User: The target is a putative endolysin protein.

Target sequence: MKHFKLSEFCQSKTAKDHGIDMTPPARVKASLEALVVNVLDPLREAVGKPIAVSSGYRPEKLNELIGGAATSQHSLGQAADINIGGMAPKQVCELIIKLGLPFDQLIMEFGRWTHVSYGPRNRRQVLTAKSVNGRTVYTPGL

Starting binder: DVEEEYVRLFERELAKLGPEYATPFEAEKFLEMFLAMVRYLGMTLEQAEAYLRDEVESFRSAR

Predicted starting complex, target first:
């Protein structure tokens, strides 16, 4: 991992406030390392500026507490929510695609951050998440 | 703690959107995103306030 520390993916104010242990198990560490090496390090090198990680590993307790999907790849250490200063989330998504970086899911979430995942399948699914009548709706594309 | 000043700023600026702006999940994720941007860019409170006001206007424009 060239540009990231594991700790950047294991931080949550909500977890801190609720006493939730953010220590990643070995399988989660391995998944995060794969995500960084294959996706986030190359992206960081291409943009030449820091990538803010707002969410990485979400233990099942934390994911349930915040209302995340039960099948969330964050709970497997396979996903990160990111932003890059000076770039809209759509622009970040478009750059990841343009660079040909591998991913399982690439989601522009609520117009506010980019969710990118990497794991065994790497389907290259591109989605937009929006709130519709208090529910999250995923649509194909950006 | 310095982080709490930013959390209070976040809460104040988001209150301007009203109760219909986001689900609890979206609001929680927006808070985490904001705090990450503050840390990574080294934002002052003034810069963070400007950032949040731009984000609030983007919410209103998208609706």
């Amino acid at each position: 991992m060239k540009h990231f520390k594991l700790s950047e993916f294991c931080q949550s104010k909500t977890a801190k406030d609720h006493g939730i242990d953010m220590t990643p198990p070995a399988r989660v560490k391995a998944s995060l390392e794969a995500l960084v090496v294959n996706v986030l390090d190359p992206l960081r090198e291409a943009v030449g500026k820091p990538i803010a990680v707002s969410s990485g590993y979400r233990p099942e307790k934390l994911n349930e507490l915040i209302g995340g999907a039960a099948t969330s790849q964050h709970s497997l250490g396979q996903a990160a929510d990111i932003n890059i200063g000076g770039m809209a989330p759509k622009q970040v998504c478009e750059l990841i695609i343009k660079l040909g970086l591998p991913f399982d899911q690439l989601i522009m979430e609520f117009g506010r951050w980019t969710h990118v995942s990497y794991g065994p399948r790497n389907r290259r699914q591109v989605l937009t998440a929006k709130s519709v009548n208090g529910r999250t709706v995923y649509t194909p594309g950006l | 703690d310095v982080e709490e000043e930013y959390v209070r700023l976040f809460e104040r600026e988001l209150a301007k959107l009203g109760p219909e702006y986001a689900t609890p999940f979206e609001a929680e994720k927006f808070l985490e995103m904001f705090l990450a941007m503050v840390r990574y860019l080294g934002m002052t409170l003034e810069q963070a306030e400007a950032y949040l006001r731009d984000e609030v206007e983007s919410f209103r424009s998208a609706r």

All structures and outcomes here are computed by a prediction model, with no binding measured. In round one, what does Met33Asn do in the binder's second helix?

Expert: It is predicted to be advantageous and becomes the running best. Methionine rests against target Asn83, Arg112 and Trp113; asparagine keeps the Trp113 contact and hydrogen-bonds to Asn83, suggesting that a compact polar group suits this spot. Binder Phe30 also gains contact with target Phe110 and Trp113, while binder Lys29 switches its salt bridge from target Asp81 to Glu109.

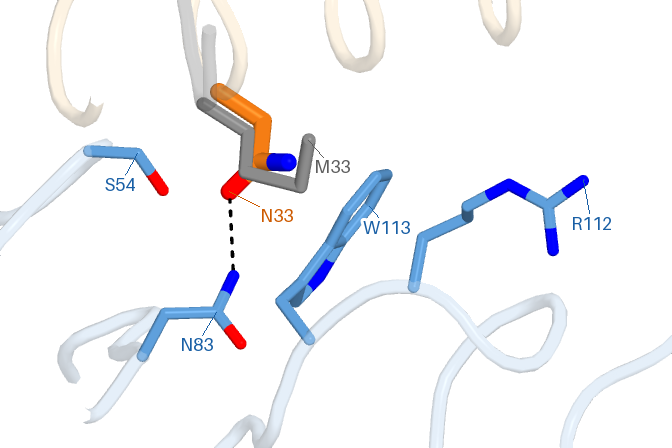
Met33Asn near target Asn83, Arg112 and Trp113, with the old side chain gray, the new one orange and target residues blue. Throughout, dashed lines are the polar contacts of just the one model drawn; the discussion ignores those that don't recur across predictions.

User: What about Arg39Tyr in the same helix?

Expert: It scores below the running best and is dropped. Arginine only grazes target Gln11, and the tyrosine variant cannot be placed reliably, so the contacts leave the decline unexplained.

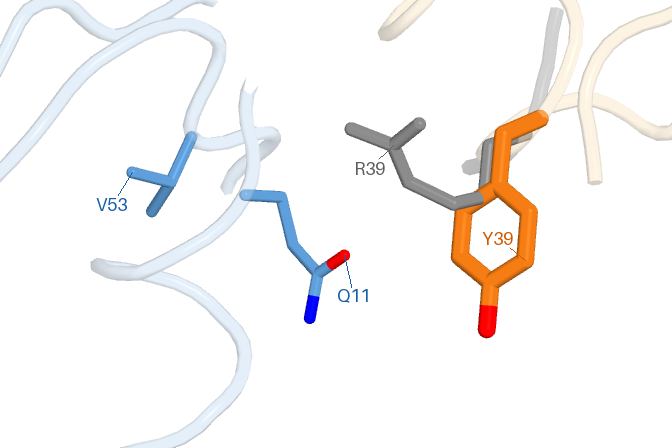
Arg39Tyr with target Gln11 and Val53.

User: And Tyr40Lys, next door?

Expert: This mutation is expected to hurt, so tyrosine stays. Lysine keeps the ring's contacts with target Pro50 and Ala52, touches Ile51 and forms a salt bridge with Glu8. The charge pair apparently cannot replace a broad ring on this largely nonpolar patch.

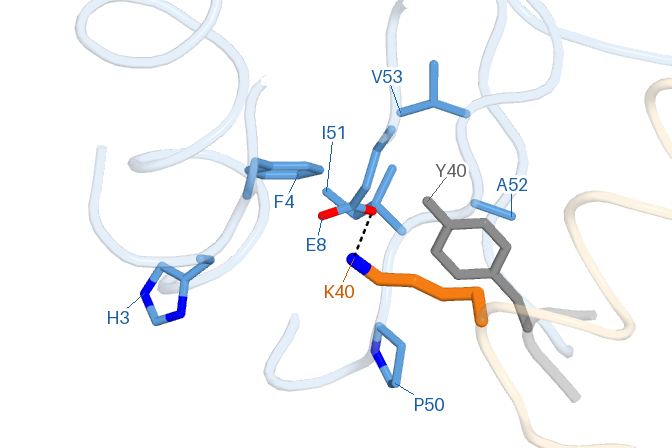
Tyr40Lys with target Glu8, Pro50, Ile51 and Ala52.

User: How does Glu26Gln + Lys29Leu fare, earlier in that helix?

Expert: The pair is predicted to be very damaging and is discarded. Binder Glu26 touches target Phe110 and hydrogen-bonds to Ser131, while binder Lys29 pairs with target Glu109 and lies against Trp113. The variant has no dependable pose. Losing these charges may matter, but neither mutation is tested alone.

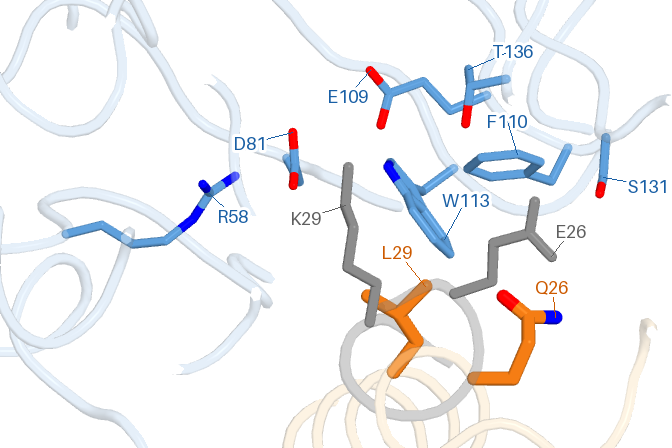
Glu26Gln + Lys29Leu, laid onto the earlier design's pose, near target Glu109, Phe110, Trp113 and Ser131.

User: What of Leu41Phe + Ala62Glu, in the second and third helices?

Expert: This is expected to be a much stronger binder and becomes the running best. Neither original residue touches the target consistently. Now phenylalanine lies against target Gly85, whose lack of a side chain can let a ring approach, and glutamate forms a salt bridge with target Arg112. Either or both could supply the gain.

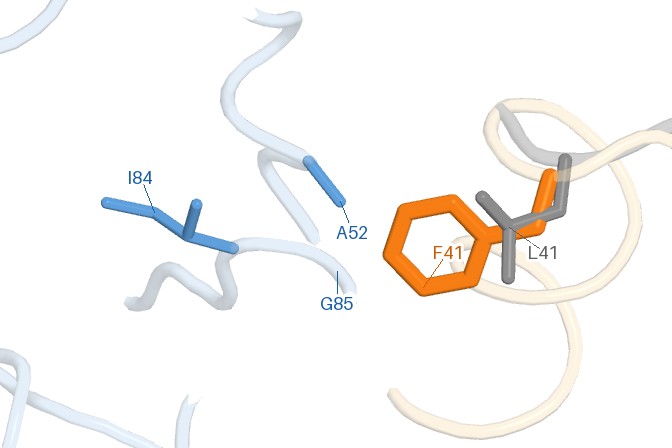
Leu41Phe with target Ala52, Ile84 and Gly85.

User: And Glu28Lys + Tyr40Glu in the second helix?

Expert: Together they score below the running best and are left out. Binder Lys28 still touches target Ile66 but lacks glutamate's hydrogen bond to Thr14. Binder Glu40 replaces tyrosine's hydrogen bond to target Glu8 with a meeting of negative charges. Both changes plausibly contribute.

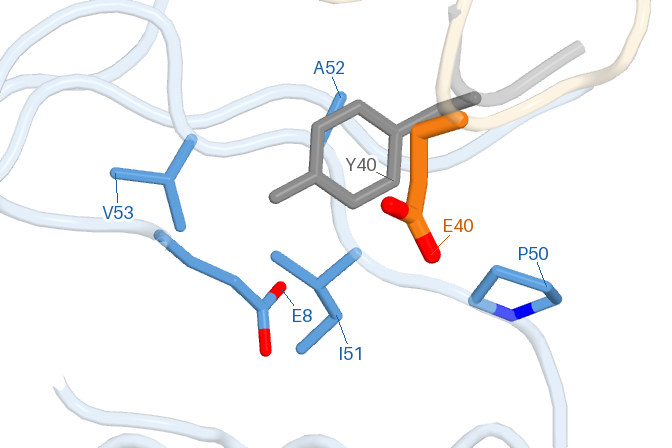
Tyr40Glu with target Glu8, Pro50, Ile51 and Ala52.

User: What happens with Asn33Ser?

Expert: It is predicted to be highly damaging, so asparagine remains. Serine keeps the contact with target Trp113 but loses the hydrogen bond to Asn83, perhaps because a shorter side chain reaches it less easily.

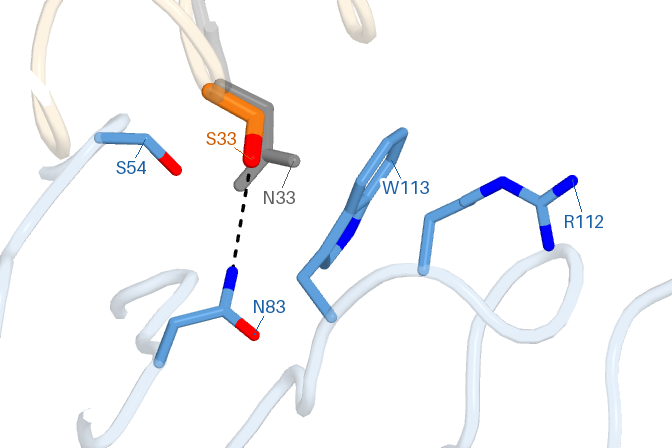
Asn33Ser beside target Asn83 and Trp113.

User: And Leu31Arg, also in the second helix?

Expert: It is predicted to be tolerated, scoring about level, and the running best is unchanged. Leucine has no stable target contact, whereas arginine hydrogen-bonds to target Thr14. Binder Glu32 loses its bond to that threonine's backbone, so the effects may cancel.

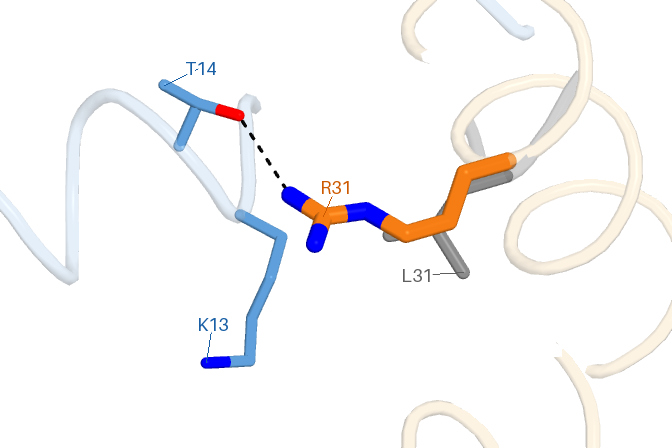
Leu31Arg beside target Lys13 and Thr14.

User: What about Thr23Ser + Leu31Arg + Asn33Ser, which includes a loop position?

Expert: The combination is expected to hurt and is not kept. Binder Ser23 only brushes target Gly134, where threonine sat more closely, and binder Arg31 again bonds to target Thr14. Binder Ser33 does reach target Asn83 here, so that bond alone does not ensure a good outcome. Binder Phe30 loses contact with target Phe110 and Trp113, a possible cost.

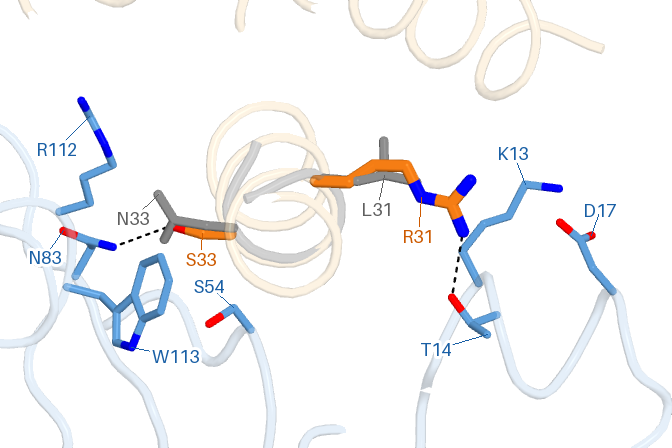
Leu31Arg + Asn33Ser with target Thr14, Asn83 and Trp113.

User: How does Glu32Gln + Tyr40Met + Phe59Ile do, across the second and third helices?

Expert: It scores far below the running best and is dropped. Binder Gln32 lacks glutamate's hydrogen bonds to the backbone of target Lys13 and Thr14. Binder Met40 keeps contact with target Ala52 but loses the bond to Glu8. Binder Ile59, like phenylalanine, touches target Arg112. The lost bonds are plausible causes, though this round cannot separate the mutations.

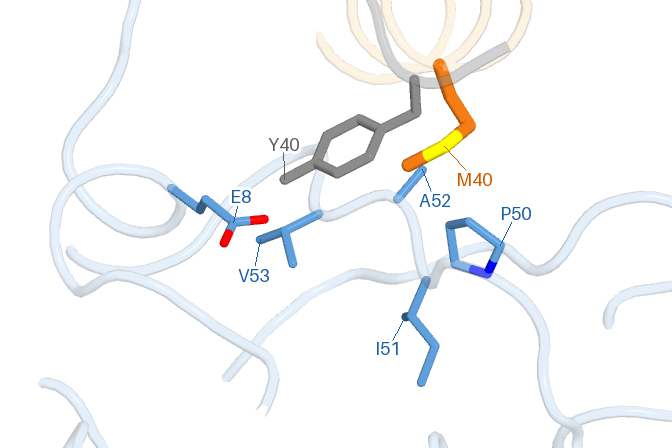
Tyr40Met with target Glu8, Pro50 and Ala52.

User: And Phe59Ile alone?

Expert: This is expected to be a weaker binder, so phenylalanine stays. Both residues touch target Arg112, so the contacts do not explain the difference. A flat ring may cover arginine's planar end better than a branched chain can.

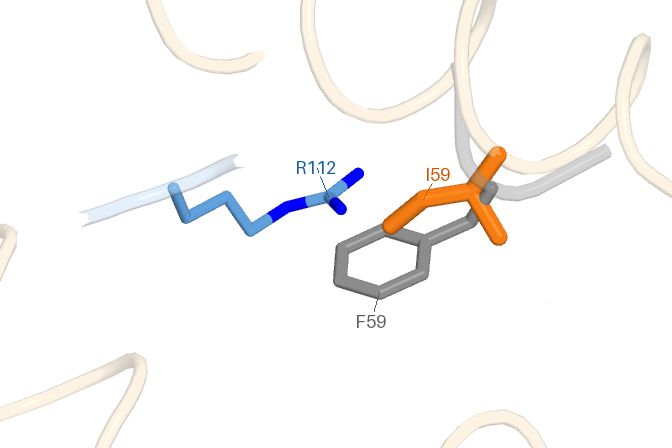
Phe59Ile beside target Arg112.

User: What does Asn33His + Phe41Tyr do in the second helix?

Expert: It is expected to hurt considerably and is set aside. Histidine preserves the bond to target Asn83 and the contact with Trp113. Tyrosine stays against target Gly85 and adds hydrogen bonds to the backbone there and at Pro50. These contacts do not account for the decline, and show that added bonds need not mean a better prediction.

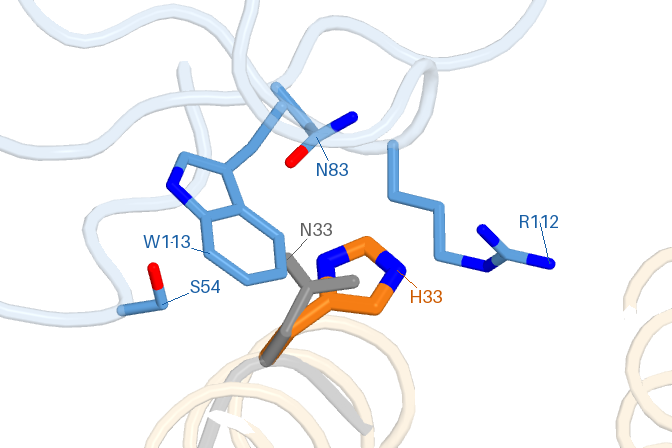
Asn33His beside target Asn83 and Trp113.

User: What about Val7Ala + Thr23Ser + Phe25Tyr, in the first helix, loop and second helix?

Expert: The trio is expected to help and becomes the running best. Locally, little changes: binder Ala7 still meets target Lys13, binder Tyr25 still covers target Ile66, Gly67 and Gly68, and binder Ser23 touches target Gly134 more lightly. Elsewhere, binder Glu26 and Tyr40 gain hydrogen bonds to the backbone of target Thr136 and Val53, respectively, so the benefit may come from a subtle reseating.

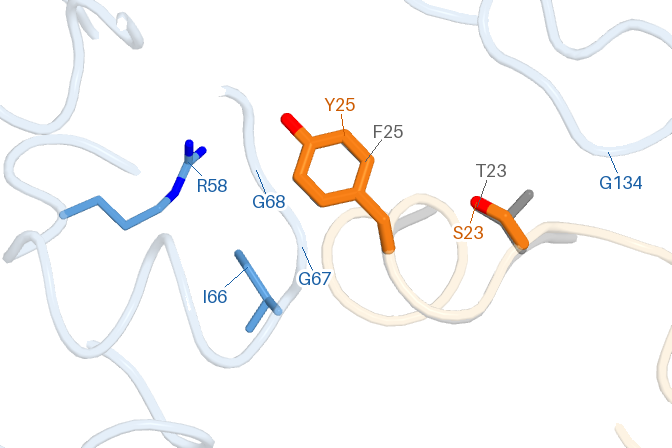
Thr23Ser + Phe25Tyr with target Ile66, Gly67, Gly68 and Gly134.

User: And Glu4Val + Tyr40Asp + Glu62Thr, one in each helix?

Expert: This set is predicted to be severely damaging and is rejected. Binder positions 4 and 62 lose their salt bridges to target Lys13 and Arg112, respectively. Of tyrosine's contacts with target Glu8, Ile51, Ala52 and Val53, the small aspartate keeps only Ala52. Any of these losses could contribute.

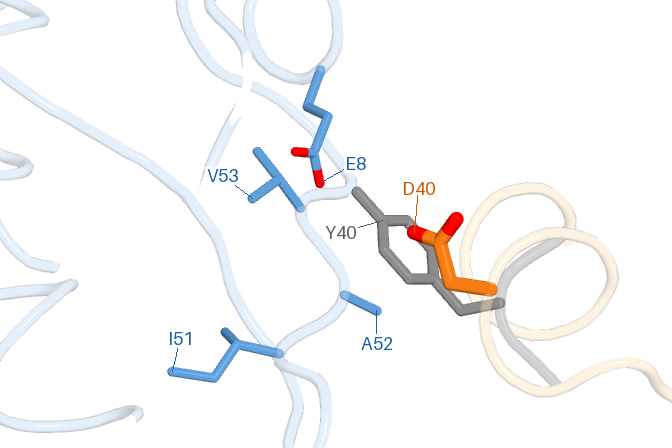
Tyr40Asp with target Glu8, Ile51, Ala52 and Val53.

User: How does Glu62Arg fare?

Expert: It scores below the running best, so glutamate is retained. The salt bridge with target Arg112 gives way to neighboring positive charges, suggesting that this end of the third helix benefits from an acidic residue.

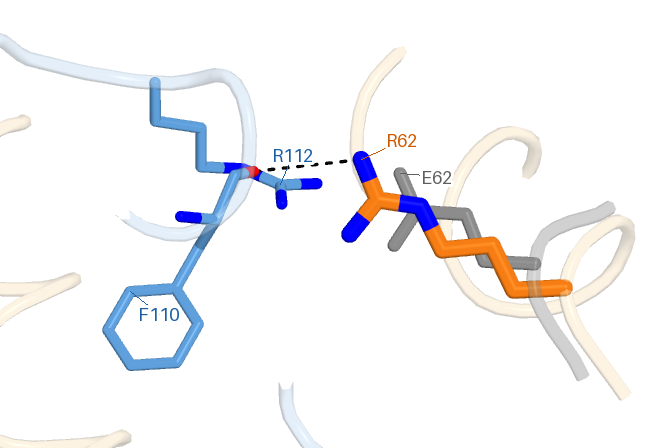
Glu62Arg with target Phe110 and Arg112.

User: What of Tyr25Ile + Glu32Ser + Glu55Ile, in the second and third helices?

Expert: A weaker binder is expected, and none is carried forward. Binder Ile25 gains a backbone hydrogen bond with target Ile66 but no longer covers Gly67 and Gly68. Binder Ser32 lacks the bonds to the backbone of target Lys13 and Thr14, and binder Ile55 touches target Arg112 without the former salt bridge. Their individual effects remain unresolved.

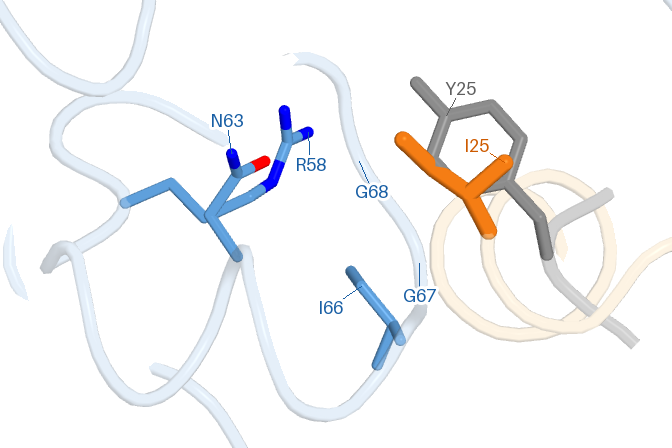
Tyr25Ile with target Ile66, Gly67 and Gly68.

User: And Tyr25Phe?

Expert: The reversal is predicted to be tolerated, with essentially no change, and the running best keeps tyrosine. Both rings cover target Ile66, Gly67 and Gly68. The hydroxyl seems dispensable, suggesting that the earlier gain owes more to Val7Ala, Thr23Ser or both.

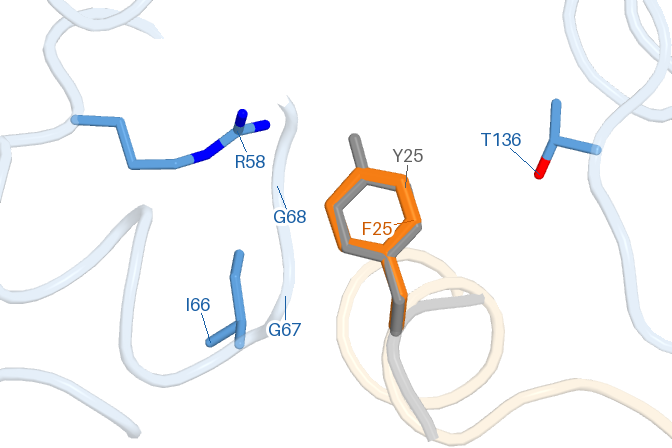
Tyr25Phe with target Ile66, Gly67 and Gly68.

User: Which design is best overall?

Expert: The design carrying Val7Ala + Thr23Ser + Phe25Tyr + Met33Asn + Leu41Phe + Ala62Glu leads, scoring far above the start with a confidently predicted interface.

Its sequence: DVEEEYARLFERELAKLGPEYASPYEAEKFLENFLAMVRYFGMTLEQAEAYLRDEVESFRSER

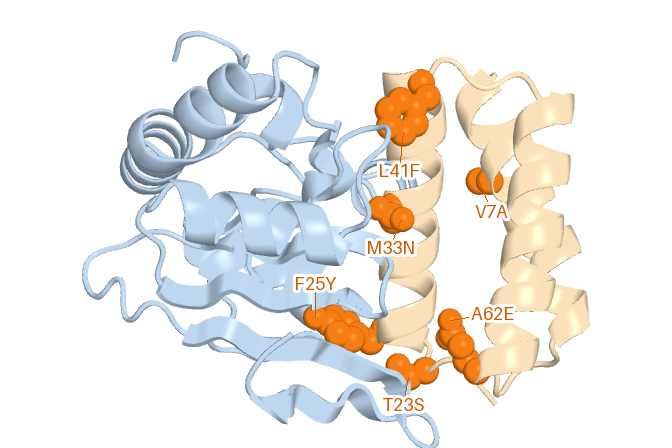
The final complex, with the target pale blue, the binder pale orange and side chains that differ from the start as orange spheres.

User: What does this target want from a binder?

Expert: Along the binder's second helix, the predictions favor asparagine at 33 beside target Asn83 and Trp113, and tyrosine at 40 spanning target Glu8 and Ile51 to Val53. In the third helix, they favor aromatic Phe59 and acidic Glu62 around target Arg112.

Combined mutations give less direct support for phenylalanine at binder position 41, a ring at 25 over the target's Ile66 to Gly68, lysine at 29, and glutamates at 4, 26, 28, 32 and 55 for salt bridges and hydrogen bonds.

In the binder, the predictions argue against serine at 33, tyrosine at 39, charged replacements at 40, isoleucine at 59 and arginine at 62. They favor preserving the fit of these rings and polar groups, since an extra hydrogen bond or salt bridge does not reliably help.